Target, an HPr domain-containing protein from Collinsella: MITISHVILSPQGLHARPIAQLCRCALDHASAIAVATRGNEADARDMVALMGLDARAGDELIITVEGPDEEPCAAAVRELCATAL

Starting binder, a nanobody (VHH) of 120 residues: QVQLQESGGGLVQAGGSLRLSCAASGRTFSINVMAWFRQTPGKEREFVAAIKLSGGGTLYADSVKGRLTISRGNAKNTVSLQMNVLKPDDTAVYYCAALERIGGRRRLYWGQGTQVTVSS

Here is the predicted structure of the unmutated complex.
Amino acid sequence: MITISHVILSPQGLHARPIAQLCRCALDHASAIAVATRGNEADARDMVALMGLDARAGDELIITVEGPDEEPCAAAVRELCATAL
Amino acid sequence: QVQLQESGGGLVQAGGSLRLSCAASGRTFSINVMAWFRQTPGKEREFVAAIKLSGGGTLYADSVKGRLTISRGNAKNTVSLQMNVLKPDDTAVYYCAALERIGGRRRLYWGQGTQVTVSS
Repeated sequence: MITISHVILSPQGLHARPIAQLCRCALDHASAIAVATRGNEADARDMVALMGLDARAGDELIITVEGPDEEPCAAAVRELCATAL
Repeated sequence: QVQLQESGGGLVQAGGSLRLSCAASGRTFSINVMAWFRQTPGKEREFVAAIKLSGGGTLYADSVKGRLTISRGNAKNTVSLQMNVLKPDDTAVYYCAALERIGGRRRLYWGQGTQVTVSS
């Protein structure tokens, strides 16, 4: 299991584009991706749940990646956080 | 504790338009997202569109972008789905869904569904 901590820098927060990117990343890997902030959690394959987190600029995301391909999956998640969040 | 009522389904010719509505009633103060899903017989239920009830942010499935539009209705906790340039492939039962979040818990409510049939 790999845990990633990221503070959202994008002024738009976790909006439609990074939600779609997270979901695509989750669907492309065998690992489970969970996204948590402010006491709420969502599976990254569930775009409605990700939208419901209502994560904003300045919120800390705790992202857990667990599975057989967790290392390349976590690398993709880190890149997404660096470029879109 | 939350009830969802869909309306506006029916039979329409290919290329036509239809507007679905969904109203949430009951203990709705914790509902933060409303969404539409659809299902054809023998297939899994498919995400169509979602909208935040605060701020109005929207999300669409790739298969419906540009043709279907989700919006908030005039009444609180009401959403609609404007469906344009309808194709026979859009024939399905359309379900309204509402996401409730209370203290970190997630609950998803479903409507009964409304049939949309697109004839060629």

The site on the target takes in helical residues A16, I19 and M47 through L53, strand residues N40, E41 and A42, and loop residues G39, D46 and D54. Numbering runs sequentially along each chain and follows no antibody scheme. All structures and binding outcomes here are computed, not measured. The starting binder, which the model cannot place reliably on the target, serves as the current lead until a variant outranks it.

Trial 1. Carrying L59A, the binder is predicted to bind worse than the current lead. The replacement cuts a CDR2 leucine back to a methyl group, leaving less hydrophobic surface to bury. Neither version has a dependable placement, so the drop cannot be traced to a contact. L59 stays.

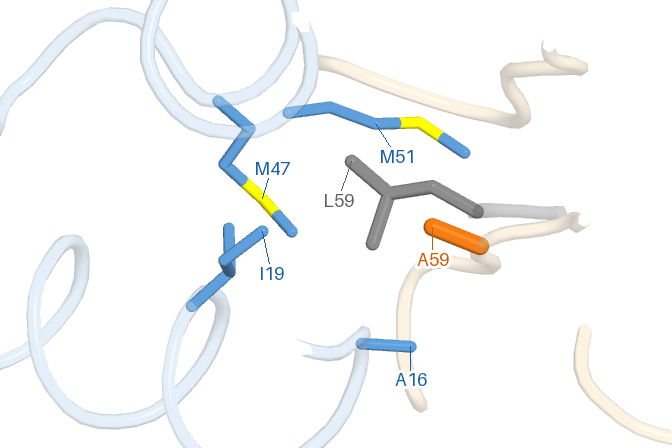
Binder replacement L59A near target A16, I19, M47 and M51, with the old side chain in gray, the new one in orange and target residues in blue. Throughout, dashed lines are the polar contacts of just the one model drawn; only those that persist from model to model count as bonds in the text.

Trial 2. Log for L99G against the current lead: predicted binding is worse. Glycine removes a greasy side chain from CDR3 and loosens the backbone. Either change could be costly, but the binding geometry is uncertain both before and after. L99 stays.

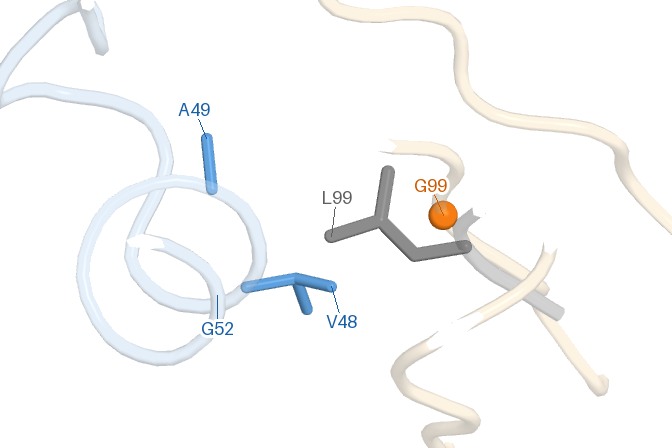
Binder replacement L99G, with target V48, A49 and G52.

Trial 3. Variant R101K+G104R has lower predicted affinity than the current lead. Both replacements are in CDR3: one trades arginine for another positive residue, and the other puts a long, charged side chain where there was none. No reliable complex emerges and the effects cannot be separated. Neither is kept.

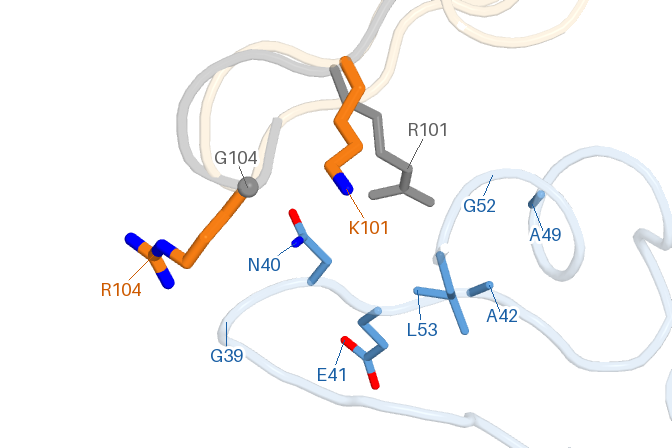
Binder replacements R101K+G104R, with target residues including N40, E41, A49 and G52.

Trial 4. With R101D, predicted binding to the target goes down. This reverses a charge in CDR3 and shortens the side chain. The binder still has no settled position, so there are no contacts to explain the result. R101 stays.

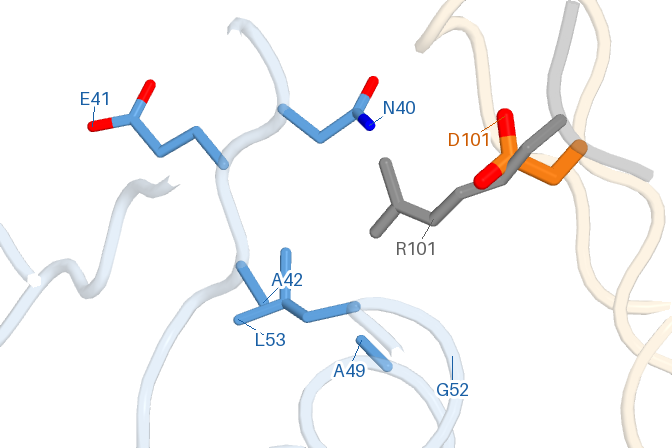
Binder replacement R101D, with target residues including N40, E41, G52 and L53.

Trial 5. Carrying N32S+L108Y, the binder is predicted to bind far better than the current lead. A well-defined complex now appears. In CDR3, Y108 hydrogen-bonds to target D46 and rests against both D46 and V48, while S32 in CDR1 only grazes target G52. Tyrosine suits a spot where an acid lies beside a hydrophobic residue, since it offers a hydroxyl to one and a ring to the other. The contacts point toward Y108, but this trial cannot divide the credit. Both replacements enter the current lead.

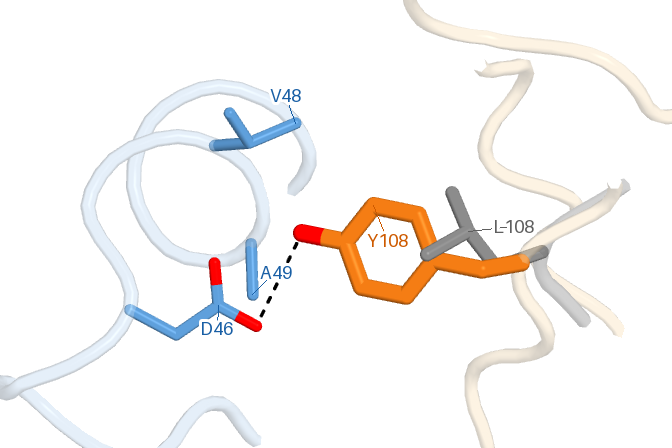
Binder replacement L108Y, with target D46, V48 and A49.

Trial 6. Log for L99W against the current lead: predicted binding is worse. Binder L99 sits against target V48. Tryptophan keeps that contact and reaches target A49, and binder A50 picks up packing against target M51. The added contacts do not explain the decline, though the large ring may fit awkwardly where leucine fits easily. L99 stays.

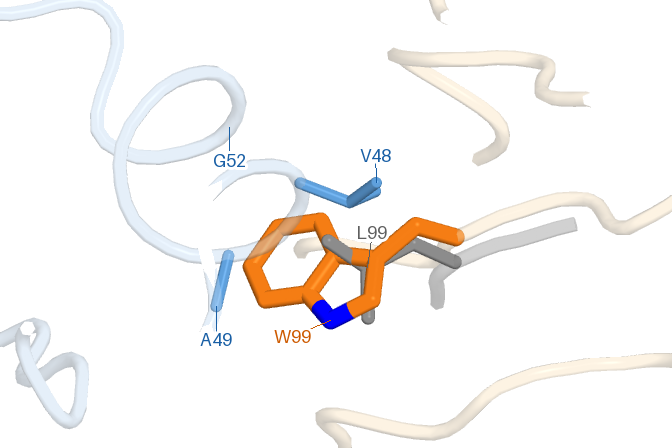
Binder replacement L99W, with target V48, A49 and G52.

Trial 7. Variant K52G has lower predicted affinity than the current lead. In CDR2, K52 lies along target M51 and forms a salt bridge with target D54. Glycine loses the bridge and hardly reaches M51. Lysine probably does two jobs here, covering a hydrophobic residue with its carbon chain and meeting an acid with its charged tip. K52 stays.

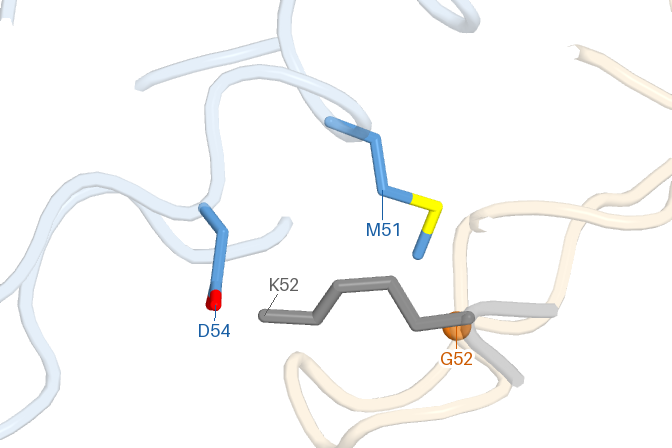
Binder replacement K52G, with target M51 and D54.

Trial 8. With I51L, predicted binding stays about where it is. Isoleucine and leucine at this CDR2 position both just brush target M51. A swap between similar side chains with so little share in the interface plausibly gives the target nothing to distinguish. I51 stays.

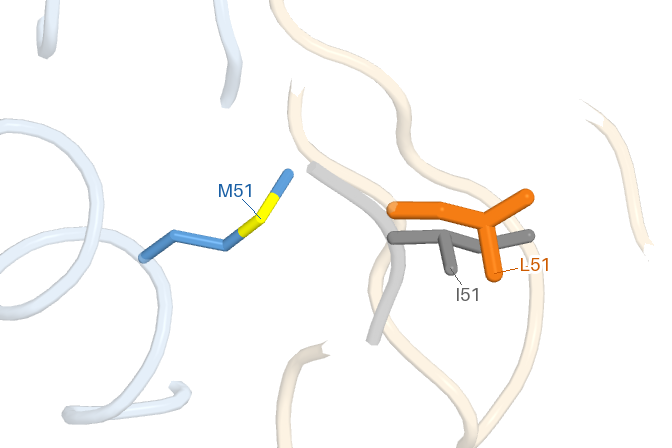
Binder replacement I51L, with target M51.

Trial 9. Carrying R101D, now on the N32S+L108Y background, the binder is predicted to bind much like the current lead. R101 leans on target N40, whereas aspartate gives up that contact and only skims target G52. The replacement that hurt the starting binder makes little difference here, which suggests that this complex does not depend on a positive charge at 101. R101 stays.

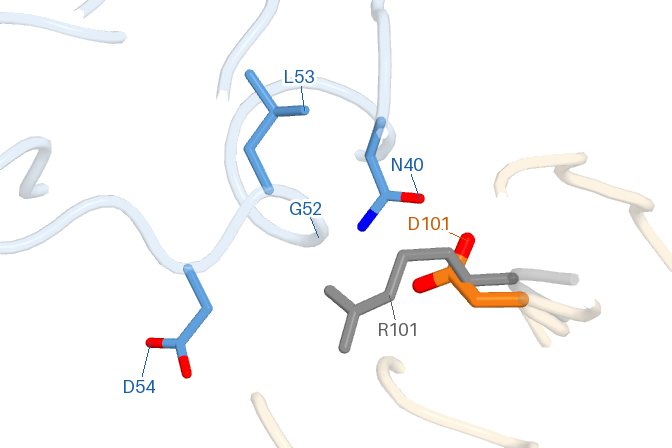
Binder replacement R101D, with target N40, G52, L53 and D54.

Trial 10. Log for R106N against the current lead: predicted binding is better. In CDR3, R106 rests against target A49. Asparagine instead hydrogen-bonds to target N40 and to the backbone of E41, and binder G104 gains a backbone-to-backbone hydrogen bond with E41. A short amide can both donate and accept hydrogen bonds, and it may let the loop settle closer to the target strand. R106N joins the current lead.

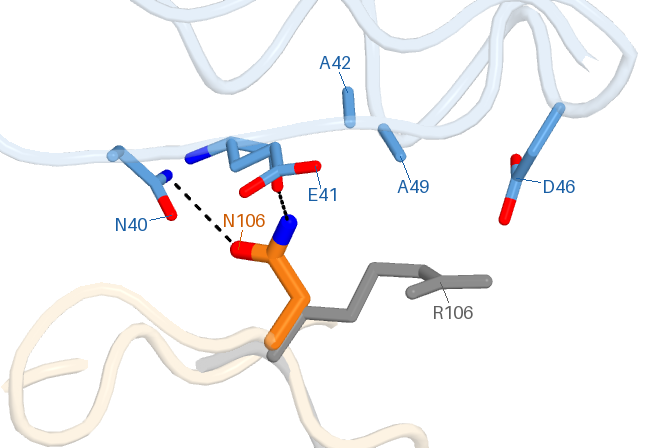
Binder replacement R106N, with target N40, E41, A42, D46 and A49.

Trial 11. Variant Y108F has far lower predicted affinity than the current lead. The ring still lies against target D46 and V48, but the hydrogen bond to D46 is gone, as is the backbone bond between binder G104 and target E41. Only a hydroxyl has been removed, so this trial isolates its importance. It seems to anchor the binder on D46 and may also help hold CDR3 against the strand. Y108 stays.

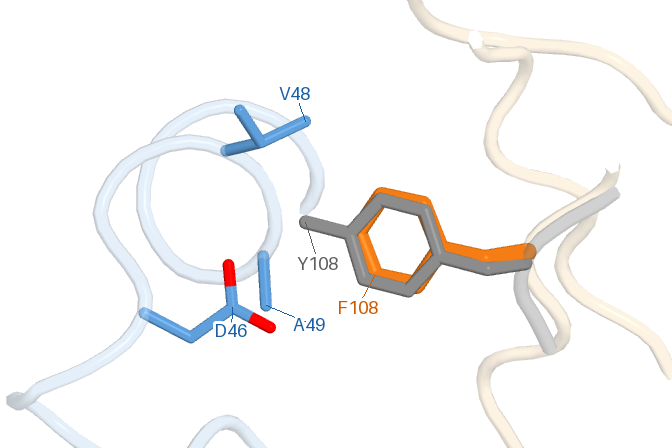
Binder replacement Y108F, with target D46, V48 and A49.

Trial 12. With S32D, predicted binding goes down. Binder S32 makes only glancing contact with target G52, and aspartate makes no lasting contact at all. So small a loss hardly explains the result. One possibility is that a negative charge is unwelcome near a site that carries acids of its own, such as D54. S32 stays.

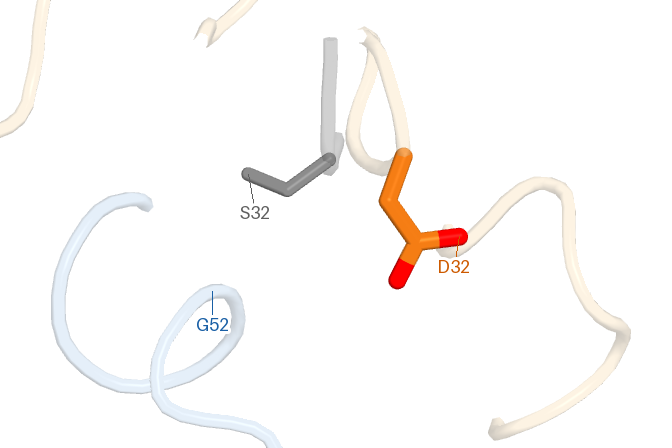
Binder replacement S32D, with target G52.

Trial 13. Carrying Y108I, the binder is predicted to bind far worse than the current lead. Tyrosine bonds to target D46 and covers D46 and V48, but with isoleucine the model can no longer place the binder with confidence. Isoleucine has neither ring nor hydroxyl, much like the original leucine. Together with Y108F, this suggests that hydrophobic bulk alone is not enough here. Y108 stays.

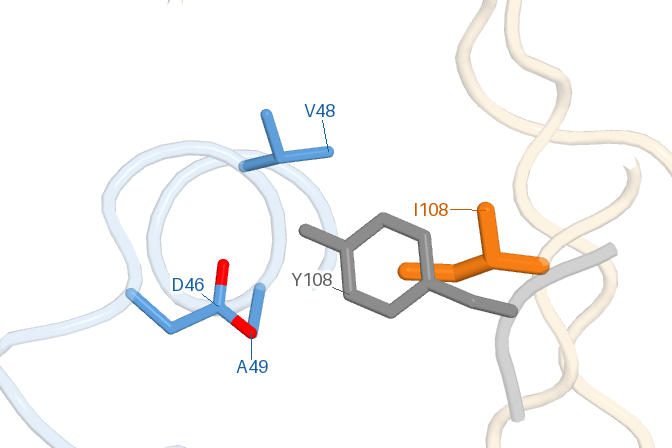
Binder replacement Y108I, with target D46, V48 and A49.

Trial 14. Log for L99E against the current lead: predicted binding is worse. In the current lead, L99 contacts target V48 and A49, and glutamate keeps only V48. Elsewhere in CDR3, R101 gains hydrogen bonds to the backbones of target E41 and A49 and packs against G52, while N106 loses its bond to the E41 backbone. A charge beside nonpolar residues probably costs more than this rearrangement returns. With glycine and tryptophan also predicted to be worse, a medium-sized hydrophobic side chain looks the best fit. L99 stays.

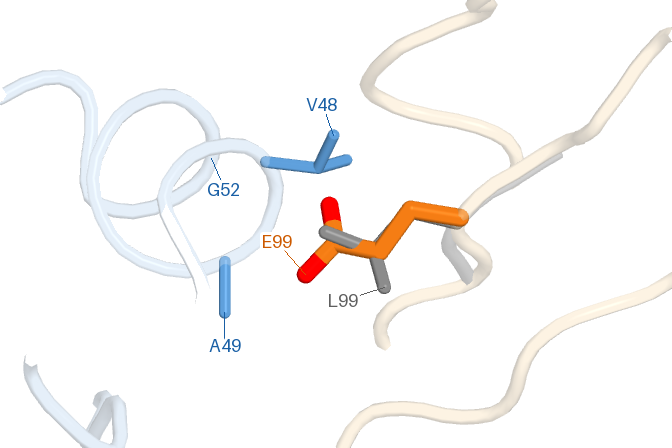
Binder replacement L99E, with target V48, A49 and G52.

Trial 15. Variant R101Y has higher predicted affinity than the current lead. Before the change, R101 packs against target N40 and hydrogen-bonds to the backbones of target R38 and G39. Tyrosine gives up those bonds but keeps N40, extends the packing to G52 and L53, and hydrogen-bonds to the backbone of target A49. Nearby, binder R105 gains a salt bridge with target E41, and binder N106 comes to rest on A49 while losing its bond to the E41 backbone.

Target G52 has no side chain, so a flat ring can lie close to the helix there. The gain plausibly comes from this fit between strand and helix, which aspartate could not supply, along with the new salt bridge. R101Y joins the current lead.

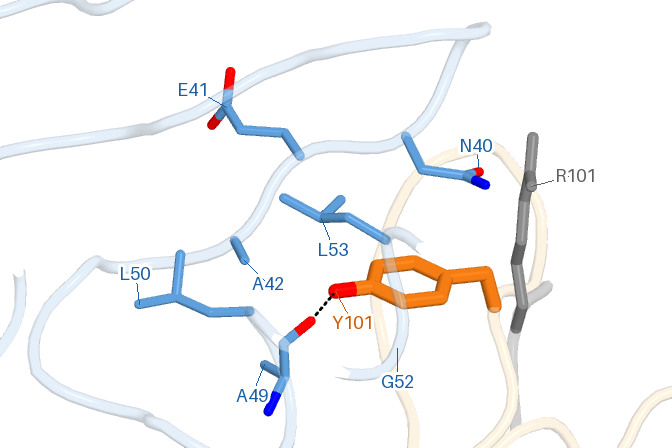
Binder replacement R101Y, with target residues including N40, E41, A49, G52 and L53.

Trial 16. With A35G, predicted binding is essentially unchanged. The methyl group of A35 in CDR1 touches target V48, and glycine has no persistent contact. The loss may be tolerated because other binder residues, including L99 and Y108, also cover V48. A35 stays.

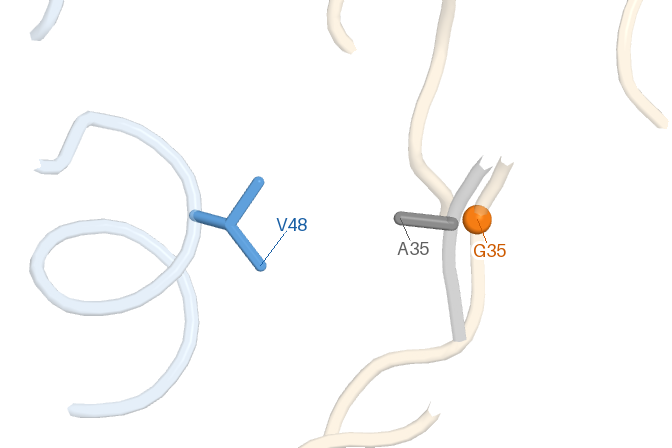
Binder replacement A35G, with target V48.

Trial 17. Carrying T58L, the binder is predicted to bind about as well as the current lead. Threonine and leucine at this CDR2 position both make only marginal contact with target A16 and M51. The extra hydrophobic surface apparently finds nothing more to bury. T58 stays.

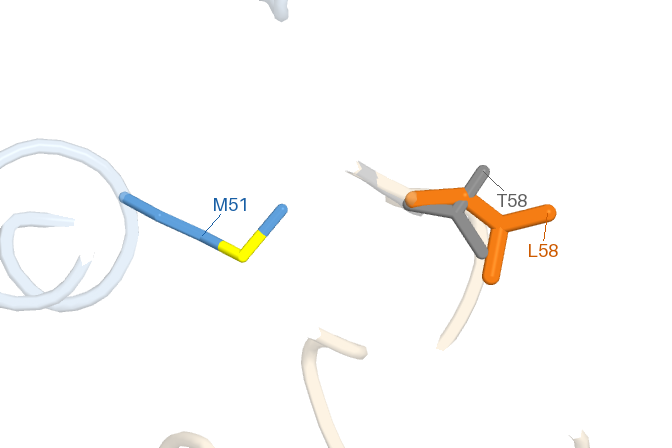
Binder replacement T58L, with target M51.

The best design overall carries N32S+R101Y+R106N+L108Y. It has a confidently modelled interface and is predicted to bind far better than the starting binder.

Final sequence: QVQLQESGGGLVQAGGSLRLSCAASGRTFSISVMAWFRQTPGKEREFVAAIKLSGGGTLYADSVKGRLTISRGNAKNTVSLQMNVLKPDDTAVYYCAALEYIGGRNRYYWGQGTQVTVSS

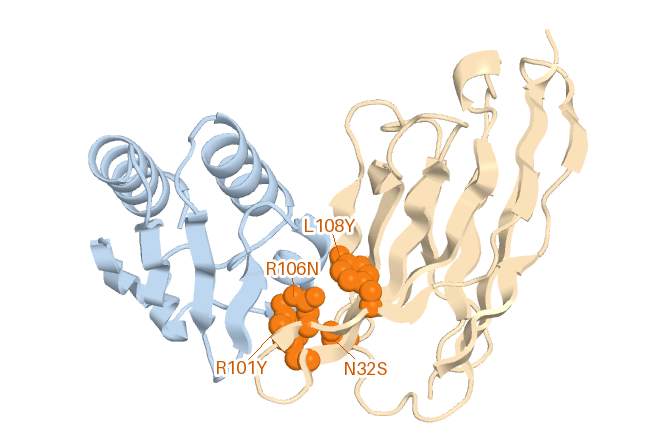
The whole final complex, with the target in pale blue, the binder in pale orange and the side chains that differ from the start as orange spheres.

For this target, the predictions favor a binder that covers a hydrophobic helical patch and meets the polar groups around it. Target V48 is enclosed by binder V33, A35, L99, Y108 and the framework residues F37 and F47. Binder V33 and K52 cover target M51, F47 also reaches target M47, and L59 lies across target A16, I19 and M47. Leucine is favored over the alternatives tried at 59 and 99. The roles of V33, F37 and F47 rest on modelled contacts alone.

Around that patch, the strongest predicted preference is for tyrosine at binder 108, with its ring on target V48 and its hydroxyl bonded to D46. Position 52 favors a long, positive side chain that reaches target D54, and position 101 favors tyrosine lying against target N40, G52 and L53. At 106, the short, neutral asparagine is preferred to arginine, although its contacts shift with its neighbors. Target E41 is met by the backbone of binder G104 and the charge of R105.

The predictions argue against losing the hydroxyl at 108, stripping the side chain from 52, shrinking 59, placing an acid at 32, or making 99 tiny, bulky or charged. The replacements tried at 35, 51 and 58 make little predicted difference. Added contacts do not guarantee better predicted binding, as L99W shows, and the favored side chains are those whose size and polarity match the surface they face.